User: A tryptophan sits among the hydrophobic strand residues of this site on ubiquitinyl hydrolase 1 from Strongyloidea. How does the starting minibinder meet it?

The target, possibly one domain of the protein: MVVWFDGRLPVERIRFENLSAVIVNVPTCNYIPLWKGRHWYTILRQETGRFFNLDSKLNQPEEITDIVQYCRNLLSRTQDANQLFLVGKGDPSSFLHPE

The starting minibinder: QKYENVEYKEISDEEAKYYKEKYGNNMKYLGFFKIFYDDDDPNYLYIIFKEDGKYTLERLKKQ

A model of the two together, with the target as the first chain:
């Protein structure tokens, strides 16, 4: 299941432990985000609970040690219109805390 | 920009190959996800992934 995350909500609402991945959409170039195309990449949650950035622009997968802060930083740049899509095997209602 | 799921279905290996050839690969590394917009209506986003040996297509509509 894939669910769009409303970026106006606090990232703390996400139950990262129930996800298998986070799909991210960002500007292709951070220099001029509104005039450029979009870039998609995946953050994979491994069975150990560790998160890895699988962005094709990286030379190799890179661990994200603080997934909450990473996503918060992405969403704080509102001019970039960054998007998060939550991916998991369970019911989508389990991807978010109630409040 | 809000996206809402409008379709979730299993697709065949042949269908998955068709989308992969038509739209190319937008997912890197493990090859679990292929993401693309509909050619005719960019308000529709497709996500194709493999789960438990089967391909799944999800279609989301941008508000």
């Amino acid at each position: 299941m894939v669910v769009w995350f409303d970026g106006r909500l606090p990232v703390e609402r996400i139950r990262f432990e129930n996800l298998s991945a986070v799909i991210v959409n960002v500007p292709t170039c951070n220099y001029i985000p509104l005039w450029k195309g979009r870039h998609w990449y995946t953050i994979l949650r491994q069975e150990t609970g560790r998160f890895f950035n699988l962005d094709s622009k990286l030379n190799q997968p890179e661990e994200i040690t603080d997934i909450v802060q990473y996503c918060r930083n992405l969403l704080s740049r509102t001019q970039d219109a960054n998007q998060l899509f939550l991916v998991g095997k369970g019911d989508p209602s389990s991807f978010l805390h109630p409040e | 920009q809000k996206y809402e799921n409008v379709e979730y279905k299993e697709i065949s290996d042949e269908e998955a190959k068709y989308y992969k050839e038509k739209y190319g690969n937008n997912m890197k590394y493990l090859g679990f996800f292929k993401i693309f917009y509909d050619d005719d209506d960019p308000n529709y986003l497709y996500i194709i992934f493999k789960e438990d040996g089967k391909y799944t297509l999800e279609r989301l509509k941008k508000q």

Advisor: All structures and outcomes here are computed predictions, and none is an experimental measurement. That tryptophan is the target's W40, and binder I35 and L45 lie against it. Binder F33 rests on target A21, I23, T42 and V87, while binder Y3 meets target W4 and F85. At the target's N-terminus, binder Y8 touches M1 and binder E58 hydrogen-bonds to the backbone of V2. Binder D52 forms a salt bridge with target K89.

User: Taking that as the working design, what do the binder swaps Y3->P and I35->L do?

Advisor: Predicted binding is weaker. Binder Y3 normally lies against target W4 and F85, and I35 against target I23 and W40, but the mutant cannot be placed reliably. Proline removes an aromatic ring and suits strands poorly, a plausible cause, though leucine's different shape may contribute.

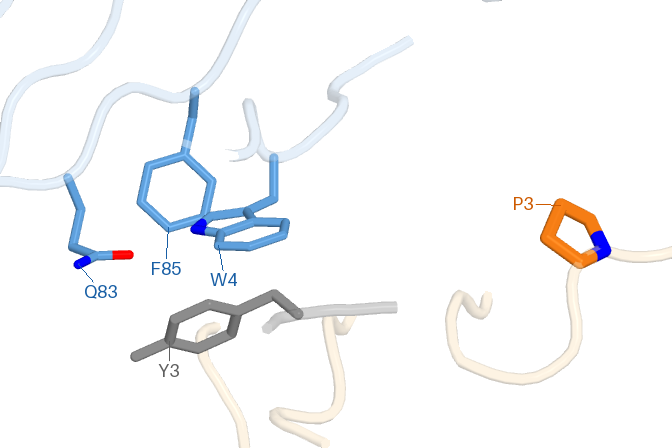
Y3->P laid onto the earlier pose near target W4, Q83 and F85, with the old side chain gray, the new one orange and target residues blue. Only one of the repeated predictions is pictured each time, with dashes for its possible hydrogen bonds; the text follows the consensus of the predictions, so the two can differ.

User: What about reversing a charge with K2->E?

Advisor: It is predicted to be tolerated, and the working design stays as it is. Either side chain touches target W4, so that contact seems indifferent to charge. Binder Q1 gains a backbone hydrogen bond to target Q83 without evident benefit.

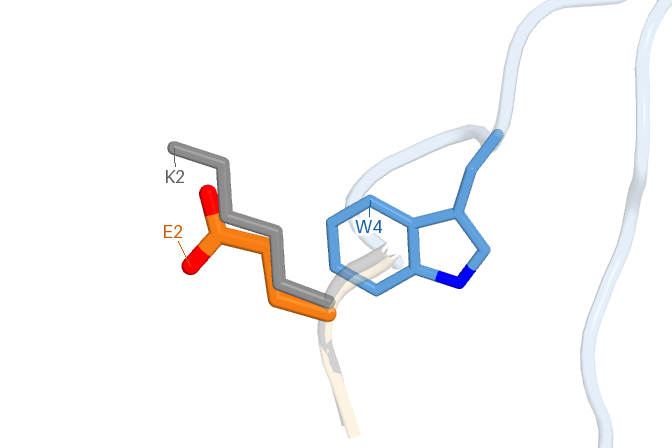
K2->E beside target W4.

User: And I35->V with F49->Y?

Advisor: This mutant scores above the working design and replaces it. The smaller valine keeps the contact with target W40 and gives up I23. Binder F49 only grazes target M1 and V2, whereas tyrosine hydrogen-bonds to the backbone of M1. Its added hydroxyl may explain the gain, but neither swap is tested alone.

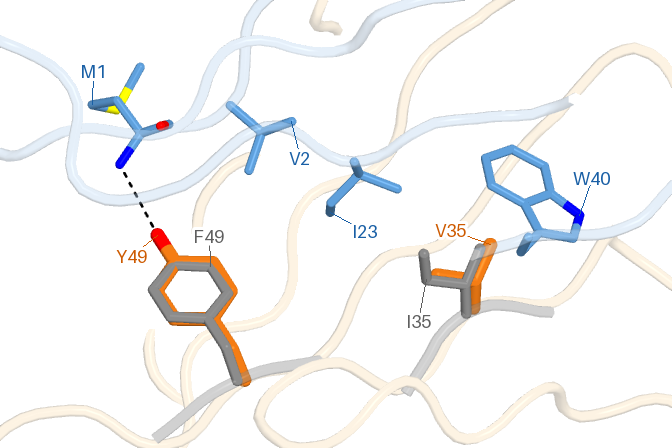
I35->V and F49->Y with target M1, V2, I23 and W40.

User: How do K2->R and E51->I fare?

Advisor: They are predicted to be very damaging. In the working design, K2 touches target W4 and E51 touches target K89; the mutant has no dependable placement. Losing an acid beside that lysine could be costly, although the arginine's share is unknown.

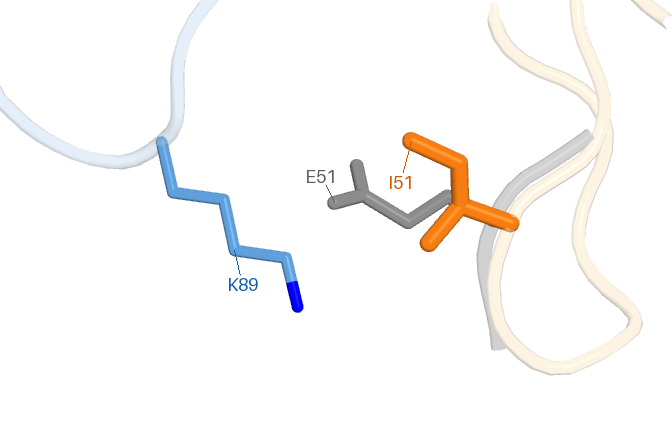
E51->I laid onto the earlier pose beside target K89.

User: What does E58->K do alone?

Advisor: The modelled interaction gets much weaker. The glutamate lies along target M1 and V2 and hydrogen-bonds to the V2 backbone, and with lysine the binder's position becomes uncertain. Lysine is longer, is positive and cannot accept a hydrogen bond through its side chain, so it probably suits this stretch of backbone poorly.

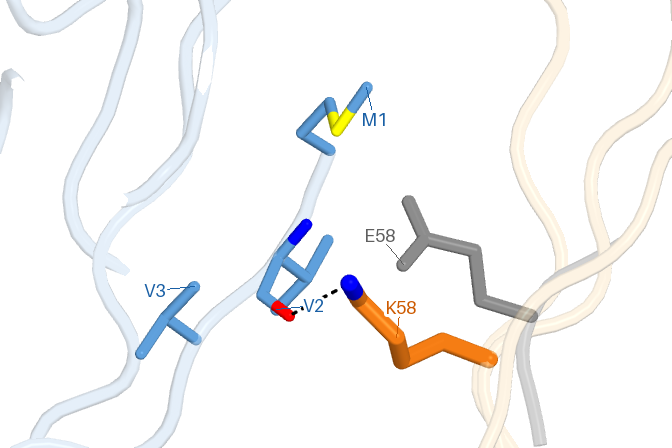
E58->K with target M1, V2 and V3.

User: Suppose K2->L, Y3->L and L30->I go in together.

Advisor: That mutant scores far below the working design and finds no convincing fit. Beforehand, binder K2 and Y3 meet target W4, with Y3 also reaching F85. Binder L30 touches target W40 and Y41, and its backbone hydrogen-bonds to T42. Losing the ring or branching the loop residue closer to its backbone could each disturb these contacts.

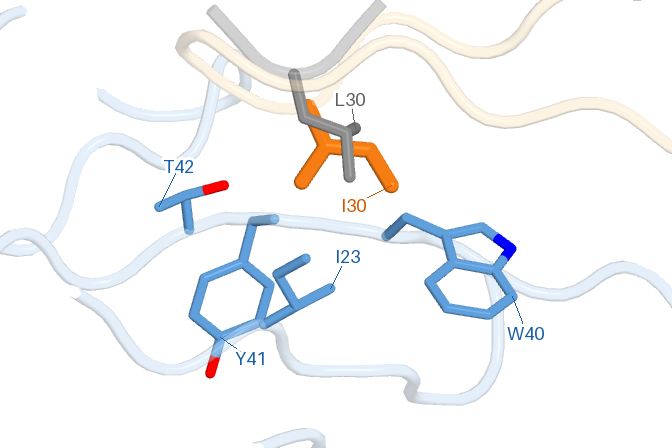
L30->I with target I23, W40, Y41 and T42.

User: What about Y3->W and I47->F?

Advisor: Predicted binding is about the same, so neither is kept. Tryptophan retains target W4 but trades F85 for target W35. Phenylalanine adds target W40 and F85 to the V2 and I23 that isoleucine reaches, while binder Y37 loses touch with W40. Gains and losses may cancel; the extra bulk brings no net benefit.

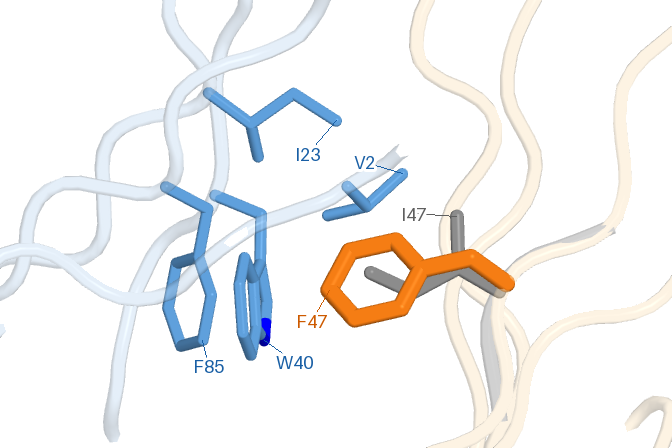
I47->F among target V2, I23, W40 and F85.

User: And N5->R?

Advisor: It is expected to hurt. In the working design the asparagine only brushes target V2. Arginine reaches target M1, while binder Y37 loses its contact with target W40. The long, positive side chain may shift the binder unfavorably, though the contacts do not settle this.

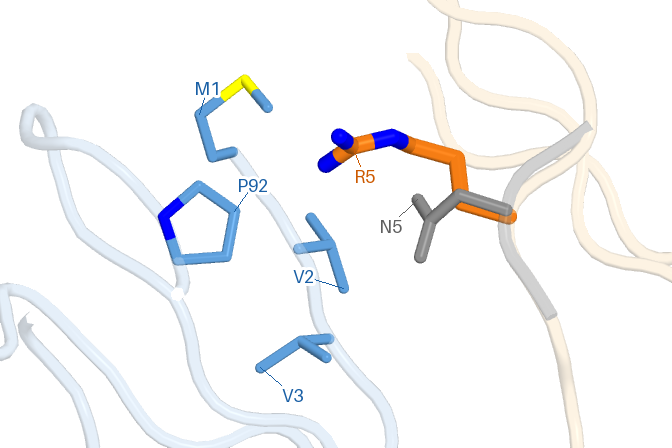
N5->R near target M1, V2, V3 and P92.

User: What happens with Q1->L and E58->Y?

Advisor: Predicted binding is weaker, with no trustworthy arrangement of the complex. Binder Q1 has only a marginal contact with target W4, whereas E58 hydrogen-bonds to the backbone of target V2. That makes the bulky tyrosine the likelier cause, without isolating it.

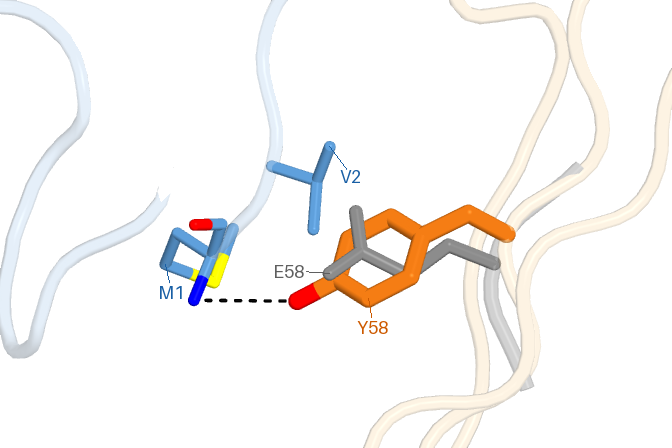
E58->Y beside target M1 and V2.

User: How about E58->Q?

Advisor: The swap is predicted to be advantageous, and it joins the working design. Glutamine keeps the contacts with target M1 and V2 and the hydrogen bond to the V2 backbone. Binder Y49 now touches V2 as well, while binder Y37 and I47 lose target W40 and I23, respectively. Unlike lysine or tyrosine, glutamine preserves glutamate's shape, and its neutral amide can both donate and accept hydrogen bonds, which may suit a backbone partner better.

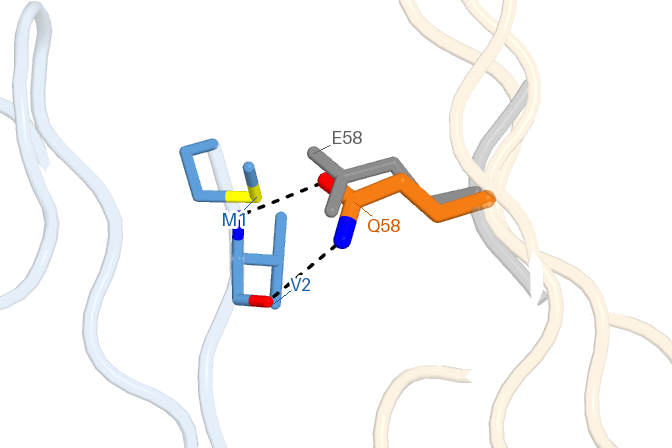
E58->Q beside target M1 and V2.

User: From there, what do F33->L, Y49->V and Q58->Y do?

Advisor: The modelled interaction gets far weaker, and the binder's placement is unresolved. Leucine replaces the ring covering target A21, I23, T42 and V87. Valine lacks the hydroxyl available to bond with target M1, and tyrosine replaces the glutamine bonded to target V2. Any of these could account for the drop.

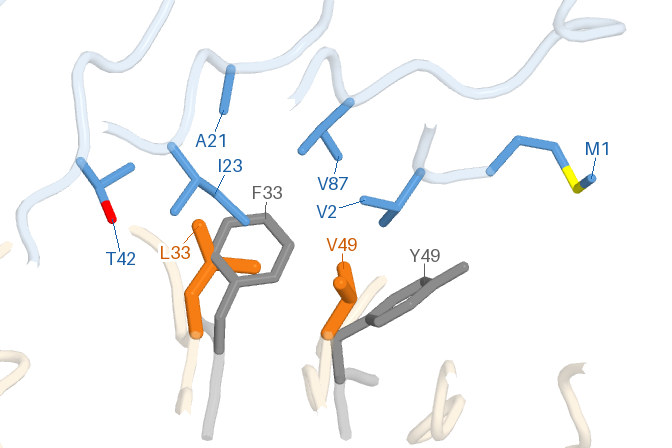
F33->L and Y49->V with target M1, V2, A21, I23, T42 and V87.

User: And Y8->G?

Advisor: It is predicted to be severely damaging. The tyrosine rests against target M1, and without it no reliable complex emerges. Glycine offers no side chain and tends to loosen strands, so the cost may involve the binder's own fold as well as the contact.

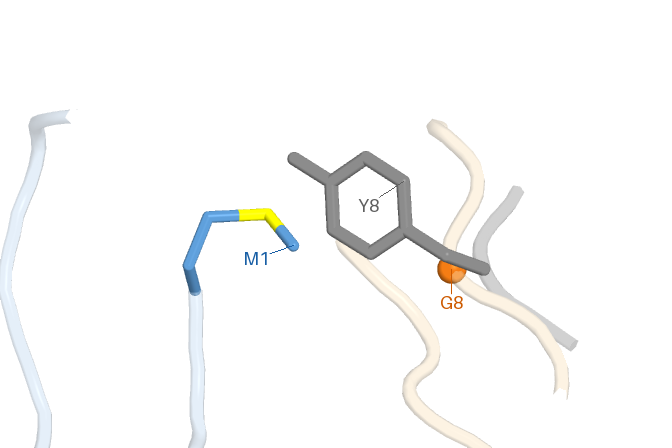
Y8->G beside target M1.

User: What comes of V35->T with D52->P?

Advisor: Predicted binding is much weaker, and the new contacts cannot be read with confidence. Threonine puts a polar hydroxyl where valine meets target W40. Proline removes the acid that pairs with target K89 and constrains the loop. Either change could be responsible.

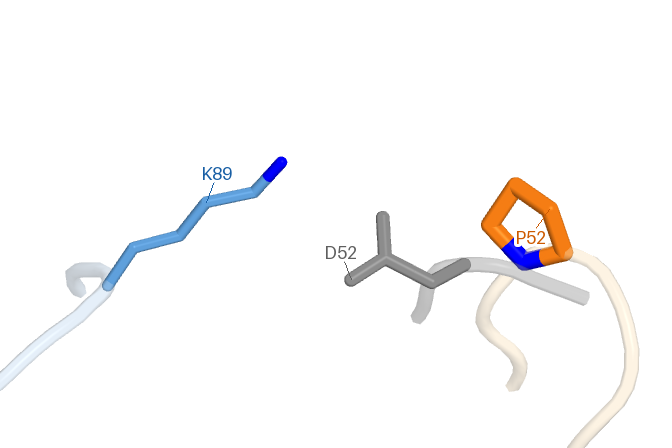
D52->P laid onto the earlier pose beside target K89.

User: What does N25->S do?

Advisor: It scores level with the working design and is not carried forward. This position lies in the binder's helix, where neither asparagine nor serine keeps a lasting contact with the target, which probably explains the tolerance.

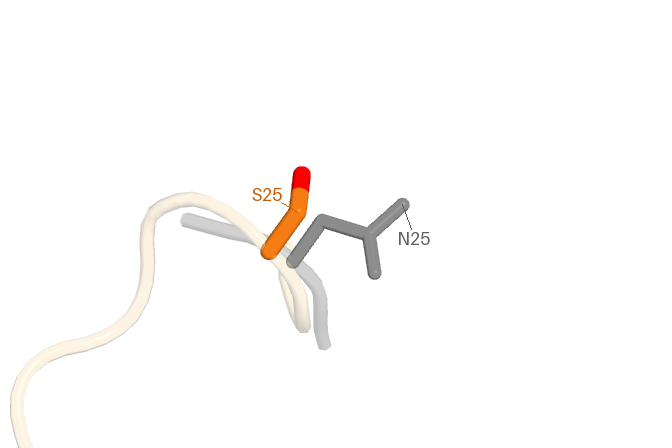
N25->S, with no target residue close enough to draw.

User: And Y3->S with V35->Y?

Advisor: The pair is expected to hurt badly, leaving no clear binding position. Serine is probably too small to span target W4 and F85 as Y3 does, while tyrosine may crowd target W40 where valine fits. Their effects cannot be separated.

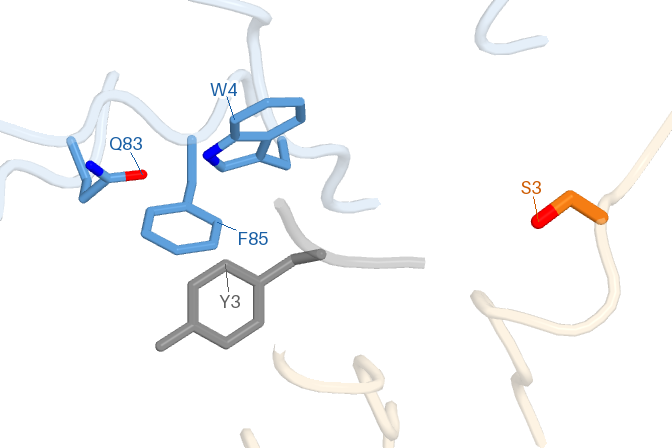
Y3->S laid onto the earlier pose near target W4, Q83 and F85.

User: What about Q1->F, K2->N and Y3->T?

Advisor: This mutant scores far below the working design, and where it sits is uncertain. The original residues gather at target W4, Q1 only loosely, with Y3 also meeting target F85. Each mutant so far that lacks an aromatic at binder position 3 fares worse, which suggests the ring matters, although all carry other swaps.

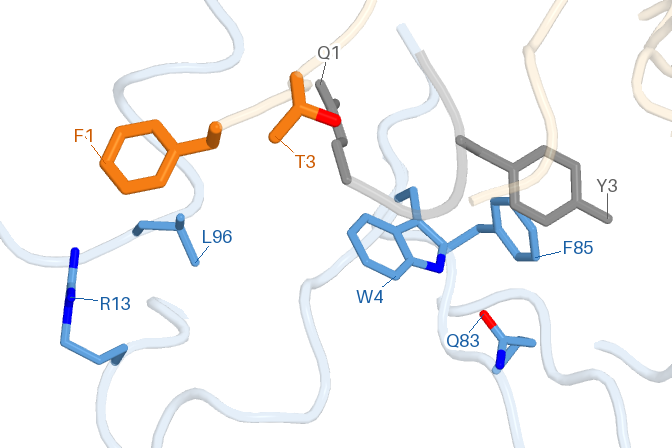
Q1->F and Y3->T laid onto the earlier pose near target W4, R13, Q83, F85 and L96.

User: How do L45->Y and L60->F turn out?

Advisor: Predicted binding is far weaker. Tyrosine keeps leucine's contacts with target W40 and F85, and phenylalanine keeps F85 while adding target V2. Binder Y3 gains target Q83, but binder Q58 loses target M1. These changes hardly explain so large a drop; the bigger rings may strain the fit.

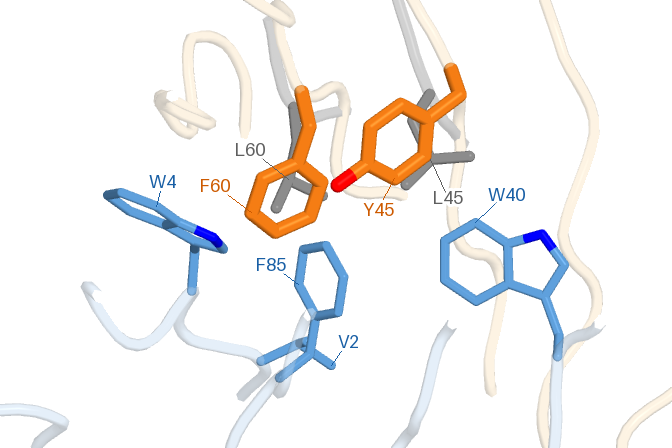
L45->Y and L60->F with target V2, W4, W40 and F85.

User: What do E4->V, Y55->E and T56->I do?

Advisor: The modelled interaction gets much stronger, and this mutant becomes the working design. None of these strand positions holds a consistent contact with the target, before or after. Elsewhere, binder E51 gains a hydrogen bond to the backbone of target M1. Valine and isoleucine favor strands and might steady the binder's sheet, but the contacts leave the size of the gain unexplained, and no single swap can be credited.

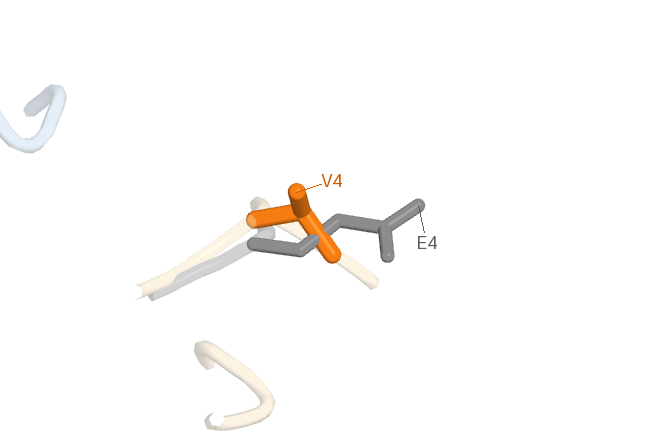
E4->V, with no target residue close enough to draw.

User: Which design is best overall?

Advisor: The current working design, whose predicted binding is far stronger than the starting design's and whose interface is modelled with confidence. It carries E4->V, I35->V, F49->Y, Y55->E, T56->I and E58->Q.

Its sequence: QKYVNVEYKEISDEEAKYYKEKYGNNMKYLGFFKVFYDDDDPNYLYIIYKEDGKEILQRLKKQ

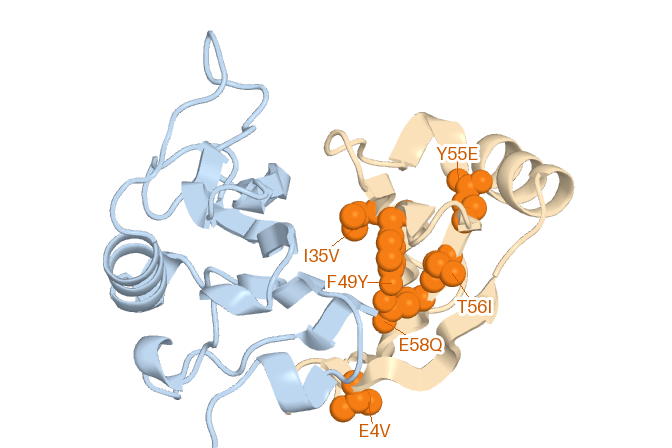
The whole final complex, with the target pale blue, the binder pale orange and side chains that differ from the start as orange spheres.

User: So what does this target want from a binder?

Advisor: The predictions favor a hydrophobic strand face of moderate bulk, with binder V35 and L45 against target W40, L45 and L60 against target F85, and I47 against target V2. They also favor aromatics at binder position 3, beside target W4, and position 33, over target A21, I23, T42 and V87. In the binder's loops, the favored design keeps L30, whose backbone bonds to target T42, and the acidic D52 opposite target K89. Most of these preferences are inferred from combined swaps.

The clearest evidence from single swaps concerns target M1 and V2, where the predictions favor tyrosine over glycine at binder position 8, and glutamine at 58 over glutamate and especially lysine. Binder Y49 and E51 add hydrogen bonds to the same stretch of backbone, and strand-friendly residues away from the interface may help.

The predictions argue against arginine at binder position 5 and lysine at 58. More tentatively, they discourage losing the ring at 3, removing the acids at 51 and 52, or placing large rings at 35, 45, 58 and 60.